The target was a DUF992 domain-containing protein from Hyphomicrobiales, and the sequence used may represent one domain of it. Its binding site was a set of β-strands and adjoining loops that presented both hydrophobic and polar side chains.

Target sequence: MNWLRIAAVAVLSGCAFPAAAKDAVSCGGAAMLGGAQLNCSHVEAKAPPQFCSFSWALHMATGDQKIVEGSFLLPPGAANVQVYQGGGFDRAMSDPIVICRGTK

Starting design, a 76-residue minibinder: HLSESEIEANMLHIRRIYELAKEFGLSNKEKKKLLRKLIEHVKGNPILKEFVERMLAKVPDDGDDGEDNLQIVFVQ

Structure prediction before any mutation:
């Protein structure tokens, strides 16, 4: 009954690149057919909550350009928070730029 | 290579993030940090680089007195 060879050496050393040690916020975004999304994480457990604002230049499917903006708060440990989502765009005209400040 | 319309969109975009930064109440030190990082971000385009350099030149040089608590994230 028990001839399980449990070779469960889970090597958790698939260490993601640590985000650069001094950056508390990491974001990813995509703008393509079907819309635009911006997701952010607070990746530094010892850093204070981060208040952030962003700007992003997008191309509307109608042919016009639009600058989308917003603000959000990321507590420590926040993961993949969708801080922006919108439709009607077909591509980005810029990278998103996010500015953040510690709240304490 | 950016098209002319993409350059114009990026200039507007850069001005908007700078205006949002002013709503944060940034020190002149933090404003200069933001603009220097923007210059590095756009240095592959001479038109955008010069645009941001002109913005940086307008920030008063009153020393490095003030907070530096700003993170700038360029999402790629």
């Amino acid at each position: 009954m028990n001839w399980l060879r449990i070779a469960a050496v889970a090597v958790l050393s698939g260490c993601a690149f640590p985000a650069a040690a001094k950056d508390a916020v990491s974001c990813g975004g995509a703008a393509m057919l079907g819309g635009a999304q911006l997701n952010c994480s607070h990746v530094e457990a010892k850093a204070p909550p981060q208040f952030c604002s962003f700007s992003w230049a997008l191309h509307m499917a109608t042919g016009d350009q639009k600058i989308v903006e917003g603000s959000f708060l990321l507590p420590p440990g926040a993961a993949n928070v969708q801080v922006y989502q919108g439709g009607g765009f077909d591509r980005a005209m810029s990278d998103p730029i996010v500015i953040c400040r510690g709240t304490k | 290579h950016l098209s002319e319309s993409e350059i114009e969109a990026n200039m507007l975009h850069i001005r908007r993030i700078y205006e949002l930064a002013k709503e944060f109440g940034l020190s002149n030190k933090e404003k200069k940090k933001l603009l220097r990082k923007l210059i590095e971000h756009v240095k592959g385009n001479p038109i955008l680089k010069e645009f941001v350099e002109r913005m940086l030149a307008k920030v008063p040089d009153d020393g490095d007195d003030g907070e530096d608590n700003l993170q700038i994230v360029f999402v790629q």

The binder's first helix lay across the target from M93, past S55 and I67, to F51 and R101. A short strand near the binder's C-terminus paired with the target backbone from P96 to C100.

All structures were generated by a model, and effects on binding were predicted by evaluating those interfaces, not measured. Each trial made one mutation in the template, the best design up to that point.

## Trial 1: L34->Y

Against the target, L34->Y was predicted to make a far worse binder, and the template was kept. The leucine, in the binder's second helix, only grazed target I99, whereas tyrosine rested against it. That closer contact did not explain the loss. One possibility is that the bulky ring and its polar hydroxyl fitted poorly in a space suited to leucine.

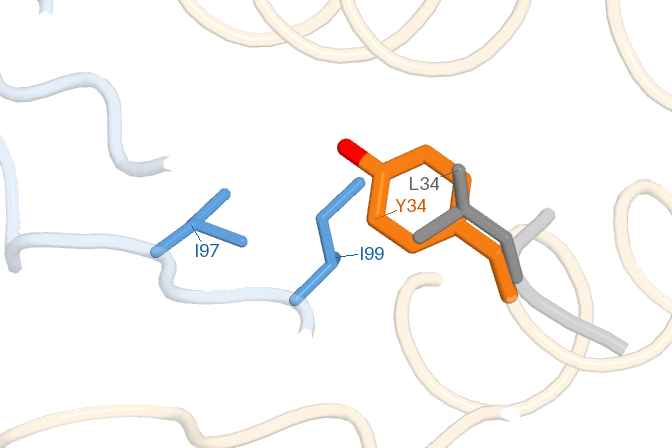
Binder mutation L34->Y, with the old side chain in gray, the new one in orange, and target I97 and I99 in blue. Only one of the repeated predictions is pictured each time, with dashes for its possible hydrogen bonds; the text goes by what most predictions agree on, which may be fewer bonds.

## Trial 2: V75->P

In the V75->P variant, interaction with the target was predicted to be favored, and this design became the template. Valine, in the loop after the binder's strand, touched target C27, G28, L38 and P96 and formed a backbone hydrogen bond with P96. Proline, which has no backbone NH, lost that bond but kept the other contacts and added target V98. A snugger fit and a stiffer loop may have outweighed the lost bond, although contacts also shifted at binder N10 and H13.

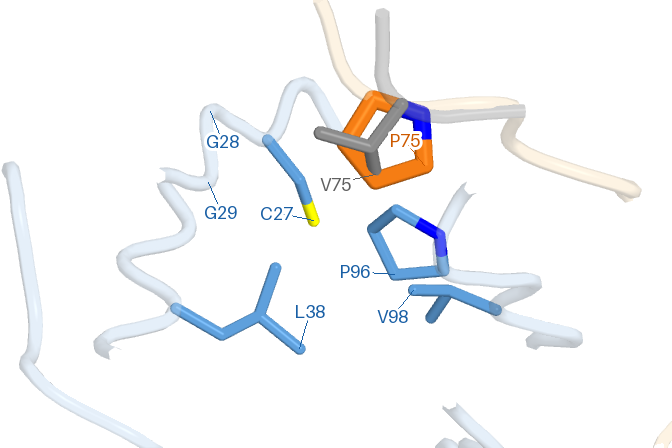
Binder mutation V75->P with target C27, G28, G29, L38, P96 and V98.

## Trial 3: F24->M

F24->M amounted to an upgrade in predicted binding and was carried forward. Phenylalanine, late in the first helix, contacted target F51, C52, S53, I99, C100 and R101. Methionine kept only F51, I99 and R101, including a backbone hydrogen bond to R101, while binder H13 gained contacts with target S55, W56 and D95. The flexible side chain may have let the helix settle better than the rigid ring did, despite touching less of the target.

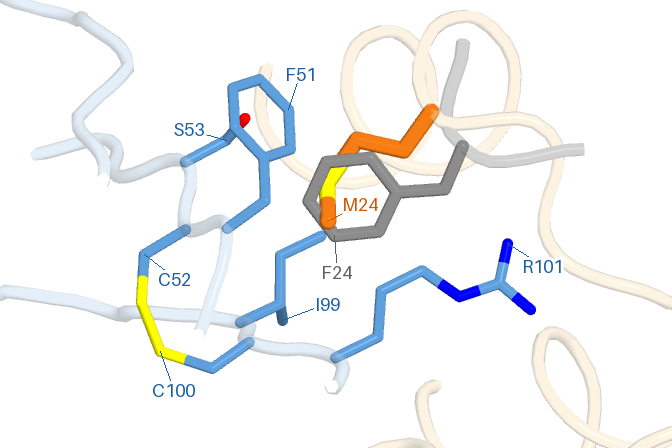
Binder mutation F24->M with target F51, C52, S53, I99, C100 and R101.

## Trial 4: A9->L

The predicted effect of A9->L on binding was neutral, so the template stood. Alanine in the first helix touched only target M93, and leucine also reached A57, Q65 and I67. However, binder E6 lost its salt bridge to target R91, and binder H13 lost hydrogen bonds with target S55 and W56. The added packing and the polar losses may have cancelled out.

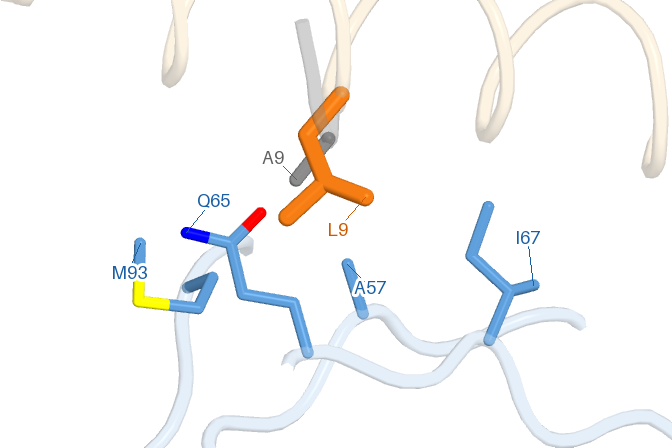
Binder mutation A9->L with target A57, Q65, I67 and M93.

## Trial 5: S5->E

In the S5->E variant, the binder's modelled hold on the target was essentially unchanged, and serine was retained. Near the start of the first helix, serine brushed target Q65 and M93. Glutamate leaned on M93 but formed no salt bridge, so its charge apparently found no useful partner.

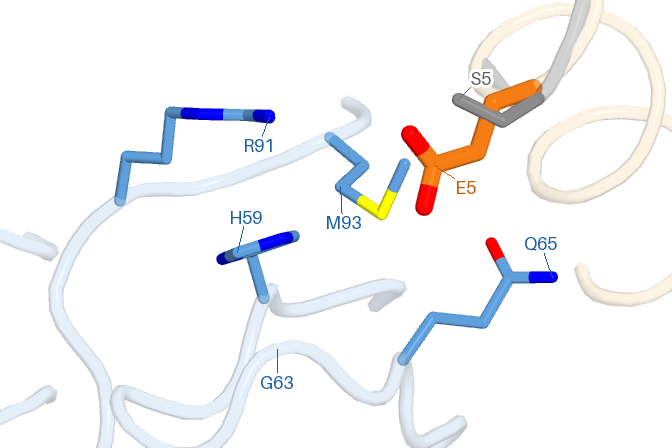
Binder mutation S5->E with target H59, G63, Q65, R91 and M93.

## Trial 6: N69->Y

With N69->Y, the template was predicted to be matched as a binder, and it stayed in place. Asparagine, in the loop before the binder's strand, made only faint contact with target C100, R101 and G102. Tyrosine lay against R101 and formed a backbone hydrogen bond with G102. Binder E30 also gained packing against target R101, but binder M24 lost its contacts there, suggesting that interactions around the arginine were merely redistributed.

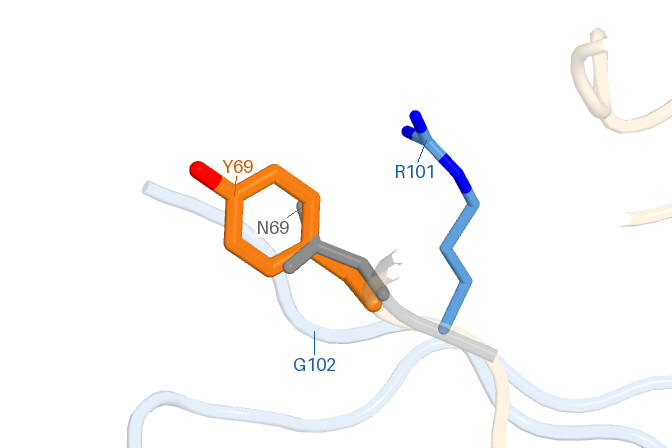
Binder mutation N69->Y with target R101 and G102.

## Trial 7: Q76->Y

Q76->Y made for a binder of about the same predicted strength and was not adopted. The C-terminal glutamine formed a backbone hydrogen bond with target G29. Tyrosine preserved it, added another with target C27, and touched C27 and G28. These additions brought no clear benefit, perhaps because a mobile chain end is costly to hold in place.

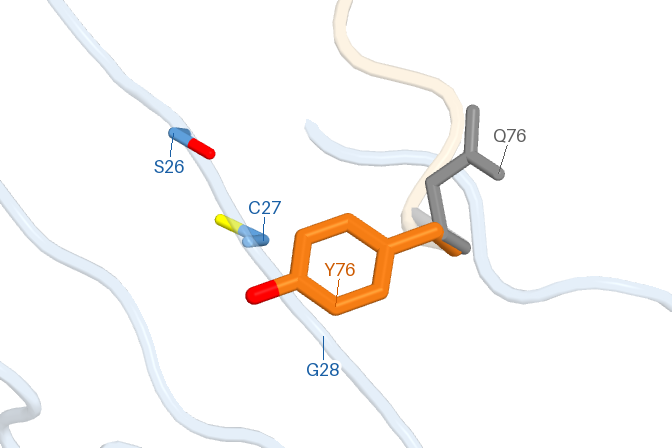
Binder mutation Q76->Y with target S26, C27 and G28.

## Trial 8: E30->D

Under E30->D, interaction with the target was expected to be largely unaffected, and the template kept its glutamate. This second-helix residue formed a salt bridge with target R101, whereas the shorter aspartate made no lasting contact with the target. Binder M24 meanwhile gained a contact with target C100. The bridge therefore seemed dispensable, as is common for charge pairs that compete with water.

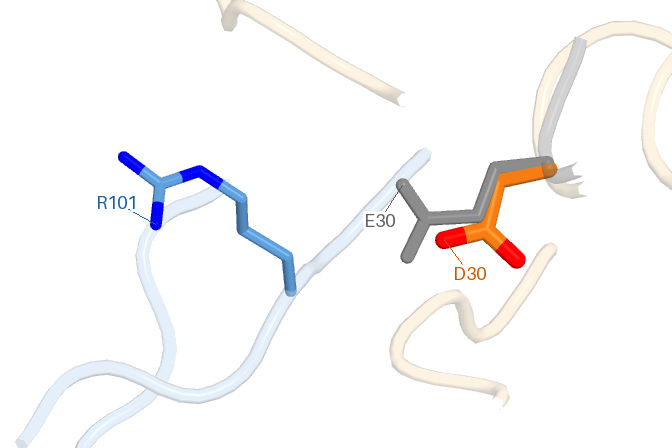
Binder mutation E30->D with target R101.

## Trial 9: I72->K

I72->K represented a large downgrade in predicted binding and was discarded. Isoleucine in the binder's strand sat against target I99, while lysine contacted target I97 instead. Farther away, binder E6 lost contact with target M93, and binder H13 lost hydrogen bonds with target S55 and W56. A β-branched hydrophobic residue suits both a strand and a nonpolar surface, so placing a charge beside the target's isoleucines was probably costly.

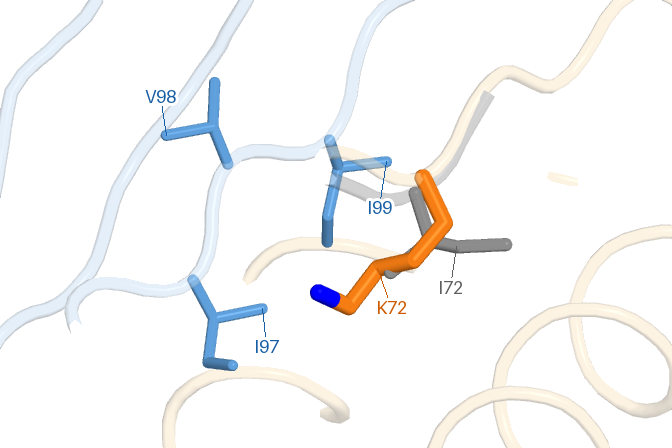
Binder mutation I72->K with target I97, V98 and I99.

## Trial 10: S5->T

Judged against the template, the computed effect of S5->T on binding was neutral, and the mutation was dropped. Like serine, threonine only skimmed target Q65 and M93. Together with the glutamate result, this suggested that binder position 5 was too peripheral to matter much.

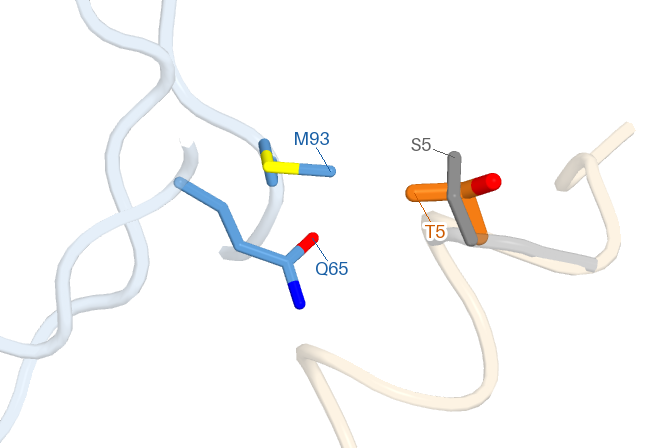
Binder mutation S5->T with target Q65 and M93.

## Trial 11: A9->I

In the A9->I variant, the predicted hold on the target was about the same, so alanine remained. Isoleucine kept the contact with target M93 and extended to Q65 and I67. As with leucine, polar contacts were lost elsewhere: the salt bridge from binder E6 to target R91, and hydrogen bonds from binder H13 to target S55 and D95. Added hydrophobic bulk again appeared to trade one interaction for another.

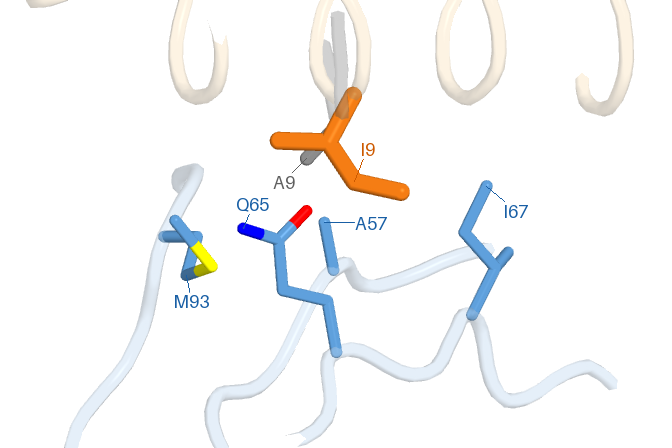
Binder mutation A9->I with target A57, Q65, I67 and M93.

## Trial 12: H13->N

With H13->N, the template was predicted to be outperformed as a binder, and the variant replaced it. Histidine, midway along the first helix, formed hydrogen bonds with target S55 and S94 and with the backbone of W56 and D95. Asparagine preserved this network but gave up packing against target S94 and I97, and binder L12 eased away from target I67. No new contact accounted for the gain. The smaller amide, which can both donate and accept hydrogen bonds, may have satisfied the same polar pocket with less crowding.

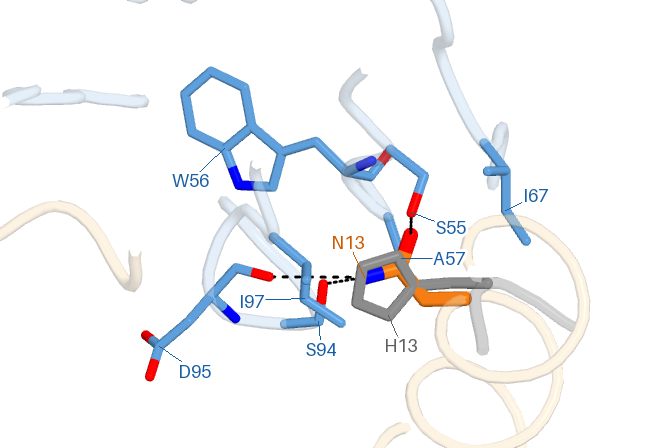
Binder mutation H13->N with target S55, W56, A57, I67, S94, D95 and I97.

## Trial 13: L12->K

Against the target, L12->K made for a binder of similar computed affinity and was not retained. Leucine in the first helix now had only a glancing contact with target Q65 and I67. Lysine lay against I67, presumably through the hydrocarbon part of its side chain, and binder R16 gained a contact with target S55. A charge was tolerated here, possibly because it could remain in water.

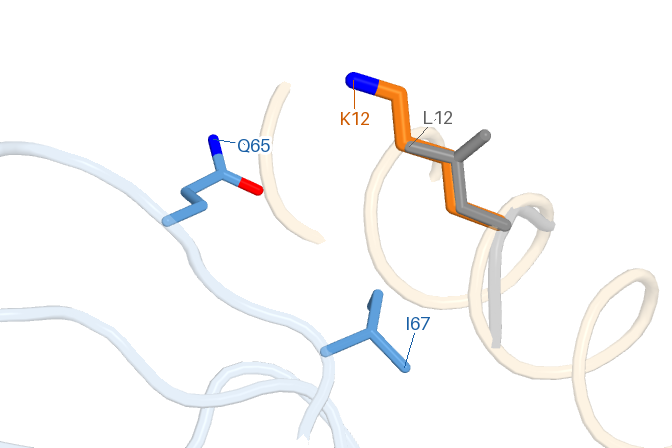
Binder mutation L12->K with target Q65 and I67.

## Trial 14: F74->L

Under F74->L, the modelled strength of the interaction was little affected, and phenylalanine stayed. Both side chains, just past the binder's strand, contacted target I97. With leucine, binder V73 gained packing against target S26 and V98, and binder N69 formed a hydrogen bond to the backbone of target G102. Binder P75, however, lost contact with target C27, G28 and L38, so the changes may have balanced.

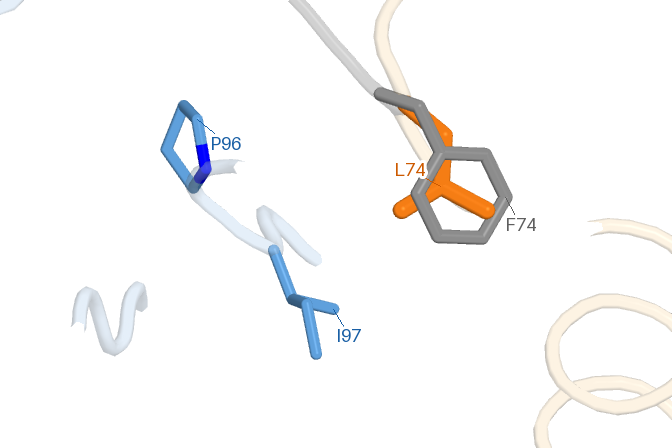
Binder mutation F74->L with target P96 and I97.

## Trial 15: L12->R

The effect of L12->R on predicted binding was neutral, leaving the template as it was. Arginine replaced leucine's marginal contacts with a hydrogen bond to target Q65. Binder S5 also bonded to that glutamine, and binder R16 touched target S55. Hydrogen bonds at the rim of an interface often just replace bonds to water, which could explain why arginine fared like leucine and lysine.

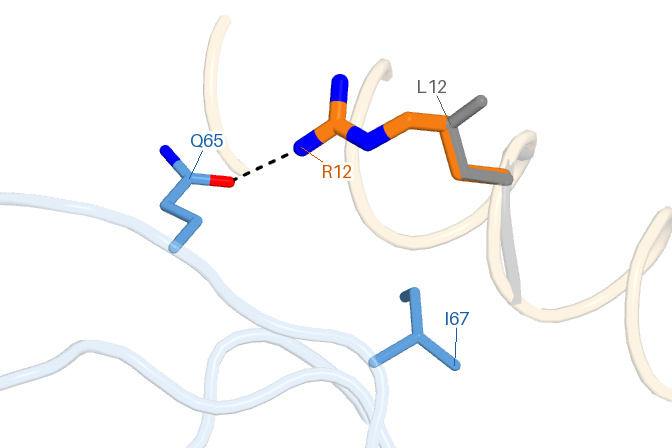
Binder mutation L12->R with target Q65 and I67.

## Trial 16: A9->Q

In the A9->Q variant, the binder's expected hold on the target was about unchanged, and the mutation was not carried forward. Glutamine contacted target Q65 as well as alanine's partner M93, and binder R16 again touched target S55. Since leucine and isoleucine had also been neutral, binder position 9 appeared to have room for larger side chains without rewarding them.

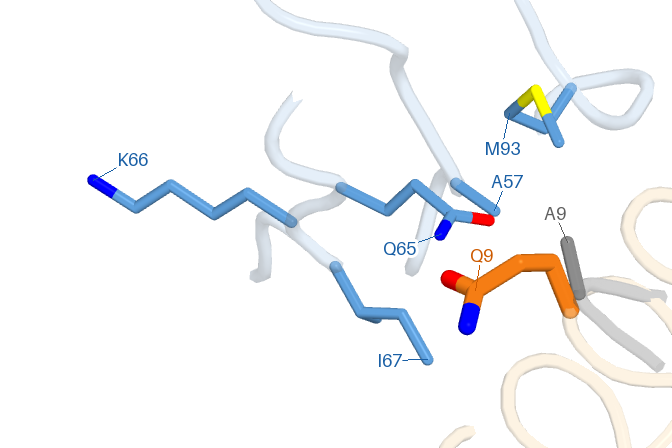
Binder mutation A9->Q with target A57, Q65, K66, I67 and M93.

## The resulting design

The best design overall carried V75->P, F24->M and H13->N, and it was predicted to bind far better than the starting design. Its interface was modelled with confidence.

Final sequence: HLSESEIEANMLNIRRIYELAKEMGLSNKEKKKLLRKLIEHVKGNPILKEFVERMLAKVPDDGDDGEDNLQIVFPQ

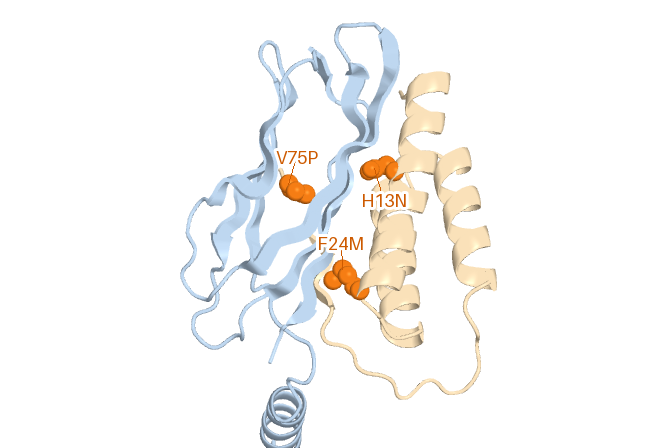
The whole final complex, with the target in pale blue, the binder in pale orange, and side chains that differ from the start as orange spheres.

## What the predictions favored

Along the binder's first helix, the predictions favored a compact polar residue at position 13, where asparagine bonded to target S55, S94 and nearby backbone. At position 24 they favored flexible, hydrophobic methionine over phenylalanine against target F51, I99 and R101. Between these positions, binder I17 covered target I97 and I99, binder L20 met target S53 and E69, and binder R16 formed a salt bridge with target E69, although none of these was varied.

In the C-terminal segment, binder Q71 and V73, also unvaried, paired with the target backbone at C100 and V98. The predictions favored hydrophobic isoleucine at binder position 72 against target I99, and proline at 75 against target C27, L38, P96 and V98. Either phenylalanine or leucine served at binder position 74.

The changes to avoid both lay beside target I99: a charged lysine at binder position 72 and a bulky tyrosine at 34. Extra contacts from binder positions 5, 9, 12, 69 and 76 left predicted binding about the same, as did removing the salt bridge at 30. Overall, the predictions favored well-fitted side chains at the main contact positions over larger ones at the rim.